# Antibody variants against a bacterial ParE-like toxin domain

The target is a bacterial ParE-like toxin domain-containing protein.

Target sequence: MISRTTRTFWKHFDALPLVAQRQGIRAYALWRADPFHTSLHFKCVSDTHGVWSARIGLHWRALGTRDGDEVVWFWIGSHADYDRLL

Starting antibody Fv, with heavy chain (HC) and light chain (LC) each numbered sequentially: VH: EVQLVQSGAEVKKPGSSVKVSCKASGYTFKLYGHSWVRQAPGQGLEWMGVINLFLDETNYAQKFQGRVTITADESTSTAYMELSSLRSEDTAVYYCARVSIVELGDLDYWGQGTLVTVSS VL: NFMLTQPHSVSESPGKTVTISCTRSSGSIIGTSFQWYQQRPGSAPTTVIYENDERPSGVPDRFSGSIDSSSNSASLTISGLKTEDEADYYCQSNDYSTDHVVFGGGTKLTVL

Predicted structure:
């Protein structure tokens, strides 16, 4: 899969605790190698908008828009904040 | 089927080294971490360290820093733990276990264990 | 690093319920991930609870896990005790500052 990120994604990433940033880097590397790895729970959460989520350990989530083989990551944050967005 | 198969029991003299192998099957070896945990007779579980071959990361418990070396060979899907300068208190069963490379916390599949006996 | 403290042993009769505690010595338990392992004599440990309250496939629903912030502890609860549940039980969590794995001291469960 092809991956791109928005400026807003990096604003969210930079605000995370160091442990979340470290887990995010690991999850991204894993997603690049196997997007459907069991640890990632990579799935569509909005068919209408093409929004997909990935799990980053127990407490963190990332969101991207998917068009075919390309994902544009626009958000990363806590599981609690994720639940409020959806 | 996920399996972790370890090398056989060993008897060692104090001051020597031991290297235990852990052969994995049923998953993409490089995309998981491999932890080593030991258990002295009648005692609890003691974490030794972990390797994440995919990201070239290793992490050792402070107690074993300088004596333990954890390696892996992707071509044979095998993890290794080497413990040097053996003492009688290193007599234990040594386990390998699989872990997610993201959180490093859930040791979901374990090897059968390898007894290492250190005696003079 | 923190320590995880478990009772050395617990016992209870078949059909009853037992709870095994796991208390974290320093730092908040909030936002942490706890695992519970069962170890029968002569066998490797196996996971009975992961991520605080999740059961792996094949683990009966009479095993449950929980977190209590007021006591800074995790708990494993086993209802409807069977003689086959007699084993050692270990809690485990991570020190996120170091990525080190920390085990509790273990609890011997006797089913009378």
């Amino acid at each position: 899969m092809i991956s791109r990120t928005t400026r807003t994604f990096w604003k969210h990433f930079d605000a995370l605790p160091l442990v979340a940033q470290r887990q995010g880097i690991r999850a991204y590397a894993l997603w690049r190698a196997d997007p459907f790895h069991t640890s990632l729970h990579f799935k569509c959460v909005s068919d209408t908008h093409g929004v997909w989520s990935a799990r980053i350990g127990l407490h963190w989530r990332a969101l991207g828009t998917r068009d075919g083989d390309e994902v544009v990551w626009f958000w990363i944050g806590s599981h609690a904040d994720y639940d409020r967005l959806l | 089927e996920v399996q972790l198969v370890q090398s056989g029991a060993e008897v060692k003299k104090p001051g020597s080294s031991v290297k235990v192998s852990c052969k994995a099957s049923g998953y993409t070896f490089k995309l998981y971490g491999h932890s080593w945990v030991r258990q002295a007779p009648g005692q609890g579980l003691e974490w030794m360290g972990v390797i994440n071959l995919f990201l070239d990361e290793t992490n050792y418990a402070q107690k074993f820093q300088g004596r333990v070396t954890i390696t892996a060979d992707e071509s044979t899907s095998t993890a290794y733990m080497e413990l040097s300068s053996l003492r009688s208190e290193d007599t234990a069963v040594y386990y390998c276990a699989r872990v997610s490379i993201v959180e490093l916390g859930d040791l979901d599949y374990w090897g059968q264990g390898t007894l290492v006996t250190v005696s003079s | 690093n923190f320590m995880l403290t478990q009772p050395h042993s617990v016992s209870e009769s078949p059909g009853k319920t037992v709870t095994i505690s796991c208390t974290r010595s320093s730092g908040s338990i909030i936002g942490t991930s706890f695992q519970w392992y069962q170890q029968r004599p002569g066998s490797a440990p196996t996971t009975v609870i992961y991520e605080n309250d999740e059961r792996p496939s094949g683990v009966p629903d009479r095993f449950s896990g929980s977190i209590d912030s007021s006591s800074n502890s995790a708990s494993l609860t086993i209802s409807g005790l069977k003689t086959e549940d007699e084993a050692d039980y270990y809690c485990q969590s991570n020190d996120y500052s170091t990525d080190h794995v920390v085990f509790g001291g273990g609890t011997k469960l006797t089913v009378l």

All structures and effects on binding described here come from computational prediction, not from laboratory measurement.

## Step 1: HC Y32F

With HC Y32F, the predicted affinity of the binder for the target falls. In the parent, meaning the best design so far, HC Y32 sits in CDR-H1, where it lies against target H37 and hydrogen bonds to both H37 and T38. Phenylalanine keeps the ring but lacks the hydroxyl, and the variant cannot be placed on the target with confidence. Since only that group differs, its hydrogen bonding probably helps to seat this loop. The starting design remains the parent.

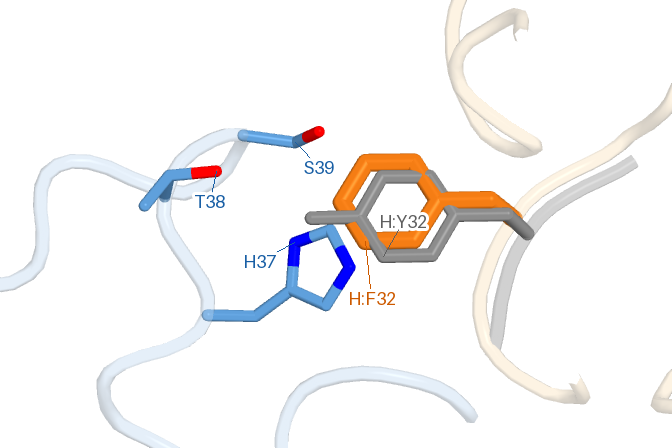
HC Y32F beside target H37, T38 and S39, with the old side chain in gray, the new one in orange and target residues in blue. Throughout, dashed lines are the polar contacts of just the one model drawn; the discussion ignores those that don't recur across predictions.

## Step 2: LC T32D

The LC T32D variant's modelled grip on the target is no tighter or looser than before. LC T32, in CDR-L1, only grazes the target loop residues L58 and H59, and aspartate does the same. The added negative charge appears to find neither a useful partner nor a conflict at this margin of the interface. The parent keeps threonine.

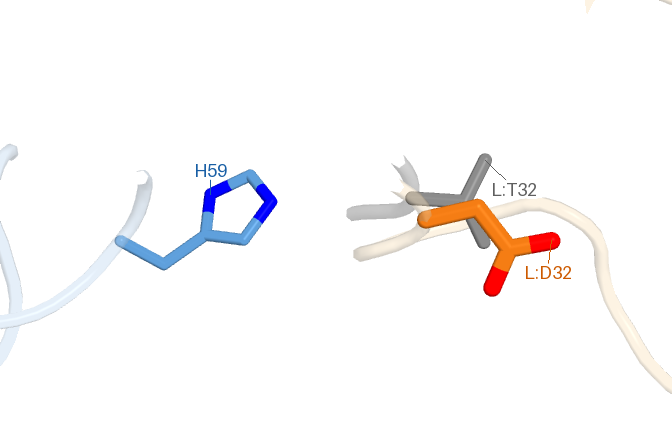
LC T32D shown with target H59.

## Step 3: LC Y96I

Swapping in LC Y96I is expected to leave the antibody a weaker binder. LC Y96 in CDR-L3 meets a target helix, resting on V19 while its backbone hydrogen bonds to R22. With isoleucine, the binding geometry becomes uncertain. Isoleucine is hydrophobic, but it is shorter and branches close to the backbone, so it may lack the reach and flat surface of the ring. Tyrosine stays.

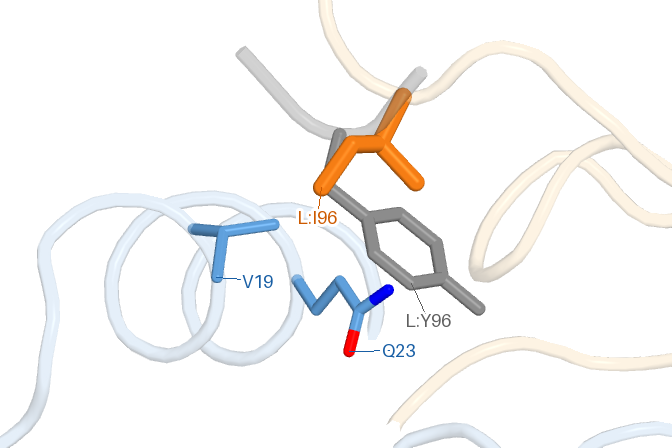
LC Y96I shown with target V19 and Q23.

## Step 4: HC E57W

The predicted outcome of HC E57W is a large loss of binding. HC E57 in CDR-H2 forms a salt bridge with R26, a helical residue of the target. Tryptophan removes the negative charge and puts a bulky ring in its place, and no reliable complex emerges. The lost charge pair is a likely cause, although this mutation cannot separate it from crowding. Glutamate is retained.

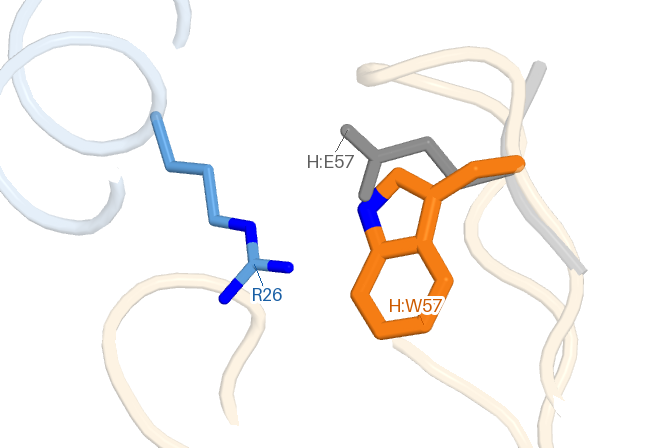
HC E57W near target R26, with the variant laid onto the parent's pose.

## Step 5: HC S100D

Compared with the parent, HC S100D is computed to bind better. HC S100 in CDR-H3 hydrogen bonds to target S39, and aspartate keeps the same partner, so the contacts alone do not explain the gain. One possibility is the quality of the bond, since a charged carboxylate generally accepts a hydrogen bond from a hydroxyl more strongly than another hydroxyl does. HC S100D is carried forward in the new parent.

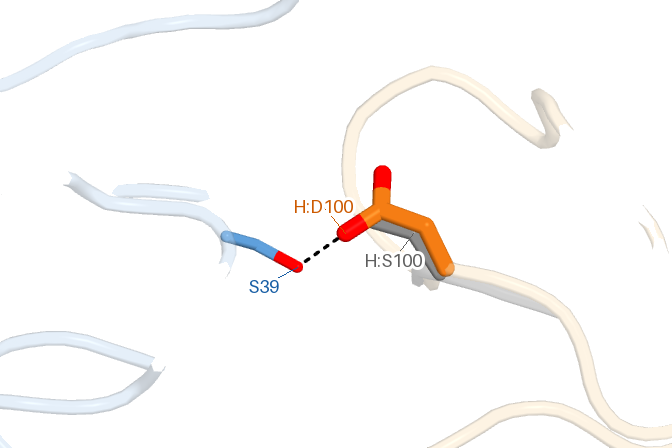
HC S100D shown with target S39.

## Step 6: HC V102S

With HC V102S, predicted affinity falls sharply. HC V102 in CDR-H3 nestles among target Q23 and A27, on a helix, and I56, on a strand, while its backbone hydrogen bonds to target R26. The serine variant has no well-defined position on the target. Serine is smaller and polar, so it probably leaves this largely nonpolar recess underfilled and gives up favorable contact with water for little return. Valine remains.

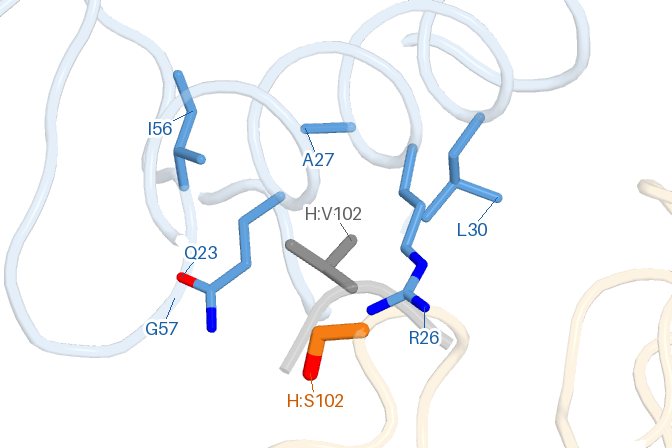
HC V102S laid onto the parent's pose, among target Q23, R26, A27, L30, I56 and G57.

## Step 7: LC D99P

The LC D99P variant's predicted grip is looser than the parent's. LC D99 in CDR-L3 forms salt bridges with target R22 and R26, which lie one helical turn apart. Proline makes no consistent contact with the target. The simplest reading is that these arginines have lost an acidic partner, though proline's rigid backbone may also alter the loop. The mutation is dropped.

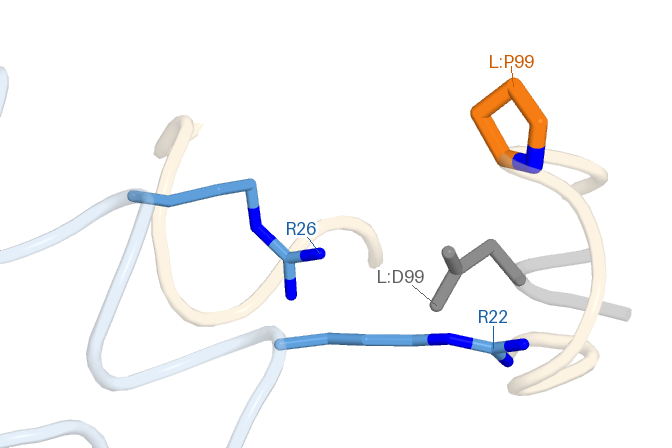
LC D99P shown with target R22 and R26.

## Step 8: HC E103T

Swapping in HC E103T is predicted to make the antibody a stronger binder. In the parent, HC E103 of CDR-H3 lies against target Q23 and G57 and hydrogen bonds to the backbone of L58. Threonine only brushes target Q23, R26 and G57. Other loops adjust as well: HC L55 gains contact with target A29, while the hydrogen bonds from the HC L31 backbone to target H37 and from HC Y32 to target T38 disappear.

These contacts do not readily account for an improvement. Perhaps holding a long, charged glutamate in place and partly out of water costs more than its hydrogen bond repays. HC E103T joins HC S100D in the parent.

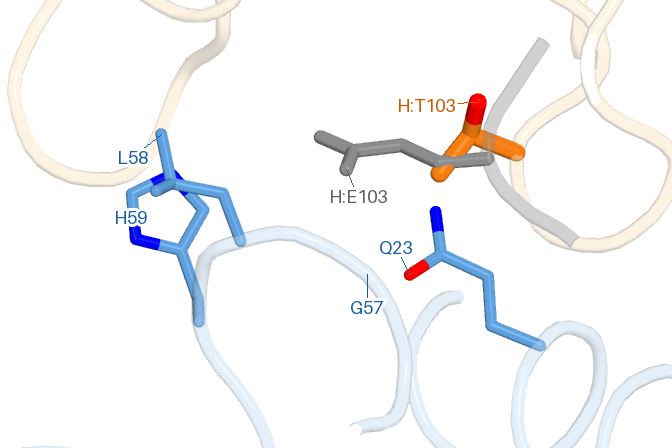
HC E103T shown with target Q23, G57, L58 and H59.

## Step 9: LC T32S

The computed outcome of LC T32S is no real change in binding. In the current parent, LC T32 hydrogen bonds through its backbone to target H59, and serine preserves that bond. A backbone interaction need not depend on threonine's extra methyl group. Together with step 2, this suggests that several small polar side chains serve equally well here. The parent is unchanged.

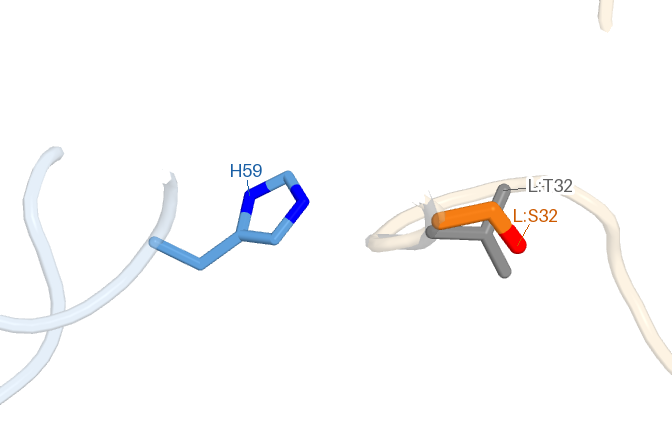
LC T32S shown with target H59.

## Step 10: HC L104P

Against the parent, HC L104P ranks far worse in predicted binding. HC L104 in CDR-H3 leans on target R26, a reminder that arginine offers a packing surface as well as a charge. With proline, the prediction no longer settles on a trustworthy arrangement. Proline shortens the side chain, removes the backbone NH and restricts the loop's shape, so both lost packing and distortion of CDR-H3 may contribute. Leucine is kept.

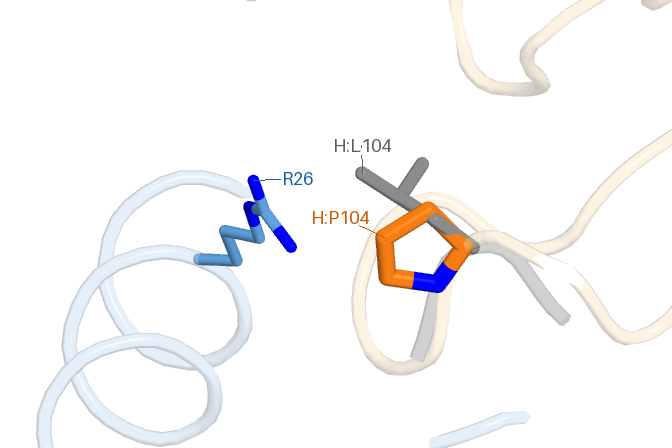
HC L104P shown with target R26.

## Step 11: HC I101T

With HC I101T, modelled affinity drops steeply. HC I101 in CDR-H3 makes a hydrophobic contact with L30 on the target helix. Threonine retains the branch near the backbone but is shorter and carries a hydroxyl, and the variant's placement on the target is unreliable. A leucine side chain offers that hydroxyl no partner, so nonpolar bulk is probably what matters here. Isoleucine stays.

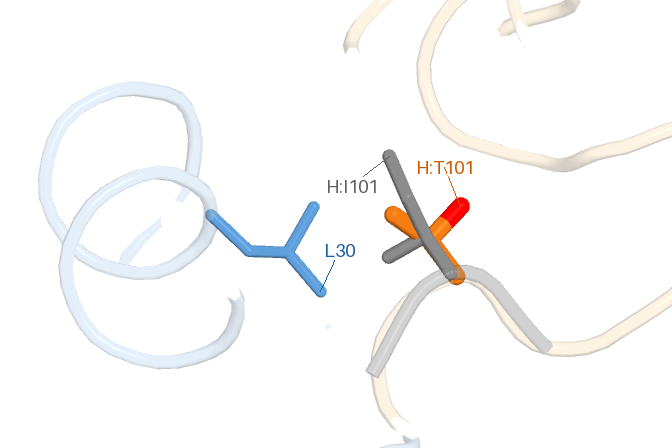
HC I101T shown with target L30.

## Step 12: HC N52E

The HC N52E variant's grip is predicted to be much looser than before. HC N52 in CDR-H2 makes only glancing contact with target R26, and the glutamate variant yields no dependable complex. So light a contact does not explain so large a loss. Target R26 already pairs with HC E57 and LC D99, so another acid might repel those partners, or the longer side chain might disturb CDR-H2. The parent keeps asparagine.

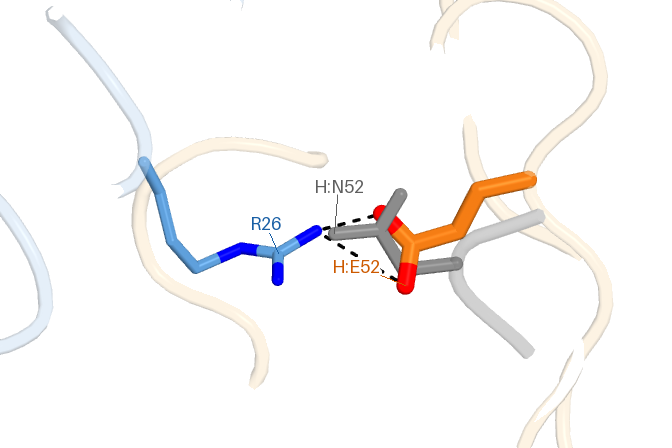
HC N52E shown with target R26.

## Step 13: HC F54I

Swapping in HC F54I is expected to give a much stronger binder. HC F54 in CDR-H2 covers target A29 and A33, whereas isoleucine contacts A29 alone. Nearby binder residues, however, pick up contacts: HC L31 now meets target D34, and HC L55 reaches target I25. A plausible inference is that the smaller aliphatic side chain lets the surrounding loops settle more snugly along the helix. HC F54I is carried forward alongside HC S100D+E103T.

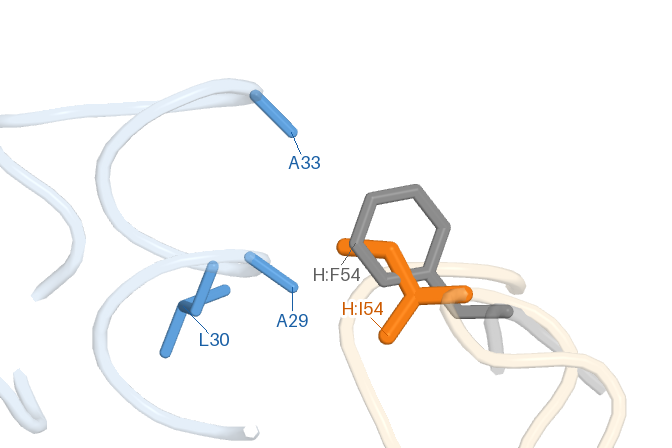
HC F54I shown with target A29, L30 and A33.

## Step 14: HC V102Q

The modelled outcome of HC V102Q is a large loss of binding. In the new parent, HC V102 still sits among target Q23, A27 and I56, with its backbone bonded to R26. With glutamine, the bound orientation is in doubt. Its longer side chain ends in an amide that needs hydrogen bond partners, which probably suits a compact, nonpolar recess poorly. The mutation is not kept.

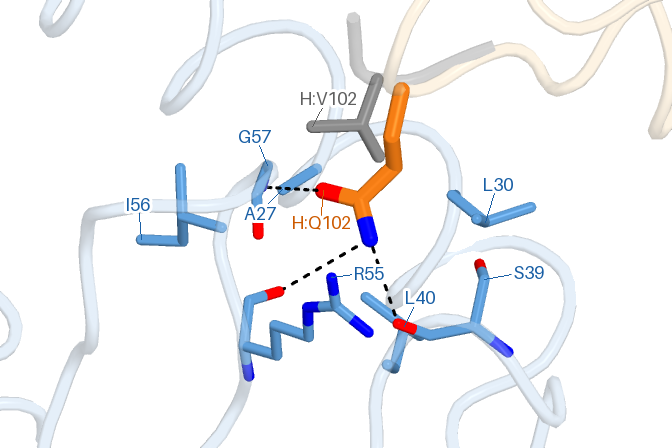
HC V102Q shown with target A27, L30, S39, L40, R55, I56 and G57.

## Step 15: HC V102T

Set against the parent, HC V102T is computed to bind far worse. Valine's packing against target Q23, A27 and I56 gives way to a complex that cannot be modelled with confidence. This comparison is especially informative because threonine has nearly the shape of valine, with a hydroxyl in place of one methyl group. Polarity alone therefore seems enough to spoil the fit. Valine is retained.

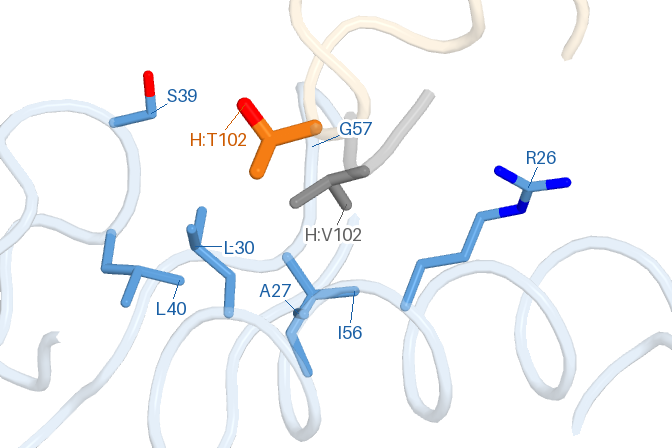
HC V102T shown with target R26, A27, L30, S39, L40, I56 and G57.

## Step 16: HC V102I

With HC V102I, predicted affinity stays about where it was. Isoleucine preserves valine's contacts with target Q23, A27 and I56 and the backbone hydrogen bond to R26, and it also reaches target L30 and S39. The recess apparently accepts one more nonpolar carbon, though a tighter fit may offset the extra packing. With no clear advantage to isoleucine, the parent keeps valine.

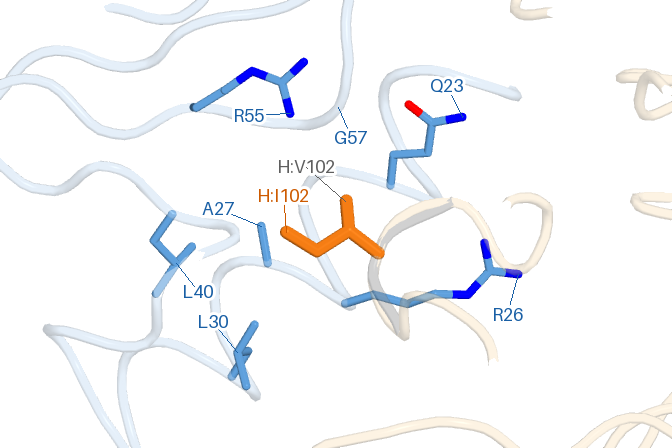
HC V102I shown with target Q23, R26, A27, L30, L40, R55 and G57.

## Step 17: LC S97H

The LC S97H variant's computed grip is neither tighter nor looser than the parent's. LC S97 in CDR-L3 just skims target R22, and the larger histidine does no more. Unlike nearby LC Y96 and LC D99, this side chain seems to contribute little, perhaps because it faces mostly solvent. Serine stays.

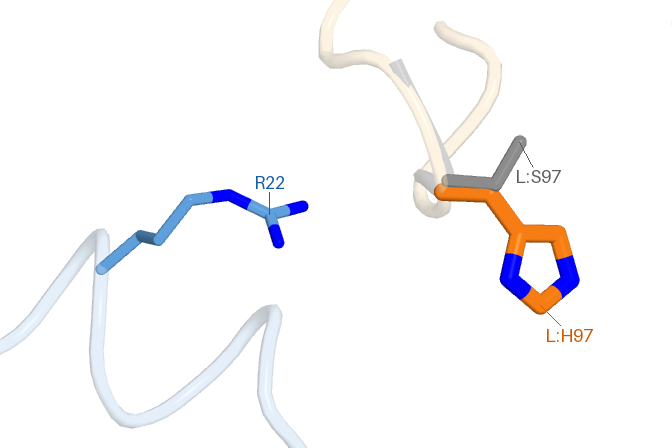
LC S97H shown with target R22.

## Step 18: HC V102W

Swapping in HC V102W is predicted to leave a much weaker binder. Where valine fits against target Q23, A27 and I56, tryptophan produces no convincing bound structure. It is largely hydrophobic, but its double ring is probably too big for the space between helix and strand. The site thus appears to select for size as well as nonpolar character. The parent is unchanged.

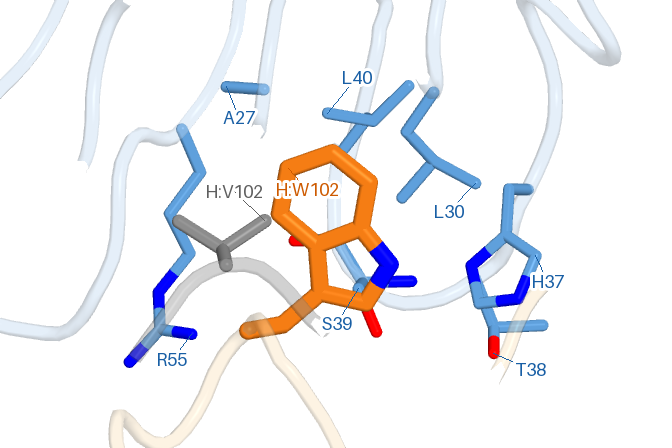
HC V102W laid onto the parent's pose, among target A27, L30, H37, T38, S39, L40 and R55.

## The final design

The highest-ranked design in the series is HC F54I+S100D+E103T, with the light chain unaltered. It is predicted to bind far better than the starting design, and its interface is modelled with confidence.

Final sequence: VH: EVQLVQSGAEVKKPGSSVKVSCKASGYTFKLYGHSWVRQAPGQGLEWMGVINLILDETNYAQKFQGRVTITADESTSTAYMELSSLRSEDTAVYYCARVDIVTLGDLDYWGQGTLVTVSS VL: NFMLTQPHSVSESPGKTVTISCTRSSGSIIGTSFQWYQQRPGSAPTTVIYENDERPSGVPDRFSGSIDSSSNSASLTISGLKTEDEADYYCQSNDYSTDHVVFGGGTKLTVL

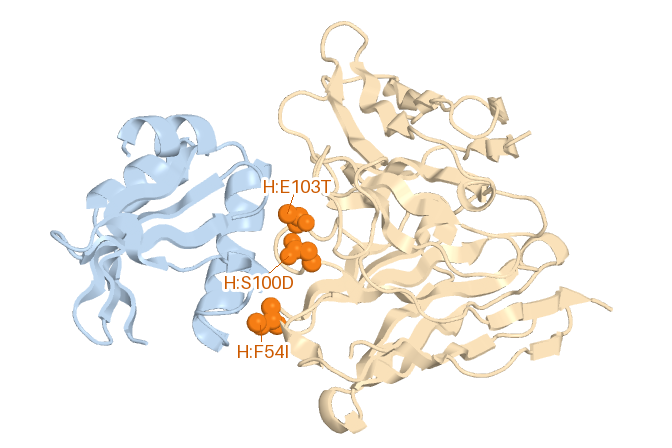
The whole final complex, with the target in pale blue, the binder in pale orange and the side chains of HC F54I+S100D+E103T as orange spheres.

## What this target wants from a binder

The predictions favor a binder that lays aliphatic side chains along the target's helical surface from Q23 to L30. HC 102 calls for a compact nonpolar residue, valine or isoleucine, against target Q23, A27 and I56. On either side, HC I101 covers target L30 and HC L104 rests on target R26. At HC 54, facing target A29, isoleucine is strongly preferred to phenylalanine, with HC L55 packing alongside.

Around this core, the predictions favor specific polar partners. Acids at HC 57 and LC 99 pair with target R26, and the latter also with R22. Aspartate is preferred to serine at HC 100, opposite target S39, while threonine is preferred to glutamate at HC 103. Tyrosine suits both HC 32, beside target H37, and LC 96, beside target V19. LC E51 also forms a modelled salt bridge with target R55, although no mutation tests its value.

The changes to avoid, on this computed evidence, are polar residues at HC 101 or HC 102, a bulky ring at HC 102 or HC 57, proline at HC 104 or LC 99, and glutamate at HC 52. The peripheral positions LC 32 and LC 97 tolerate the substitutions tried, but with no predicted gain in binding.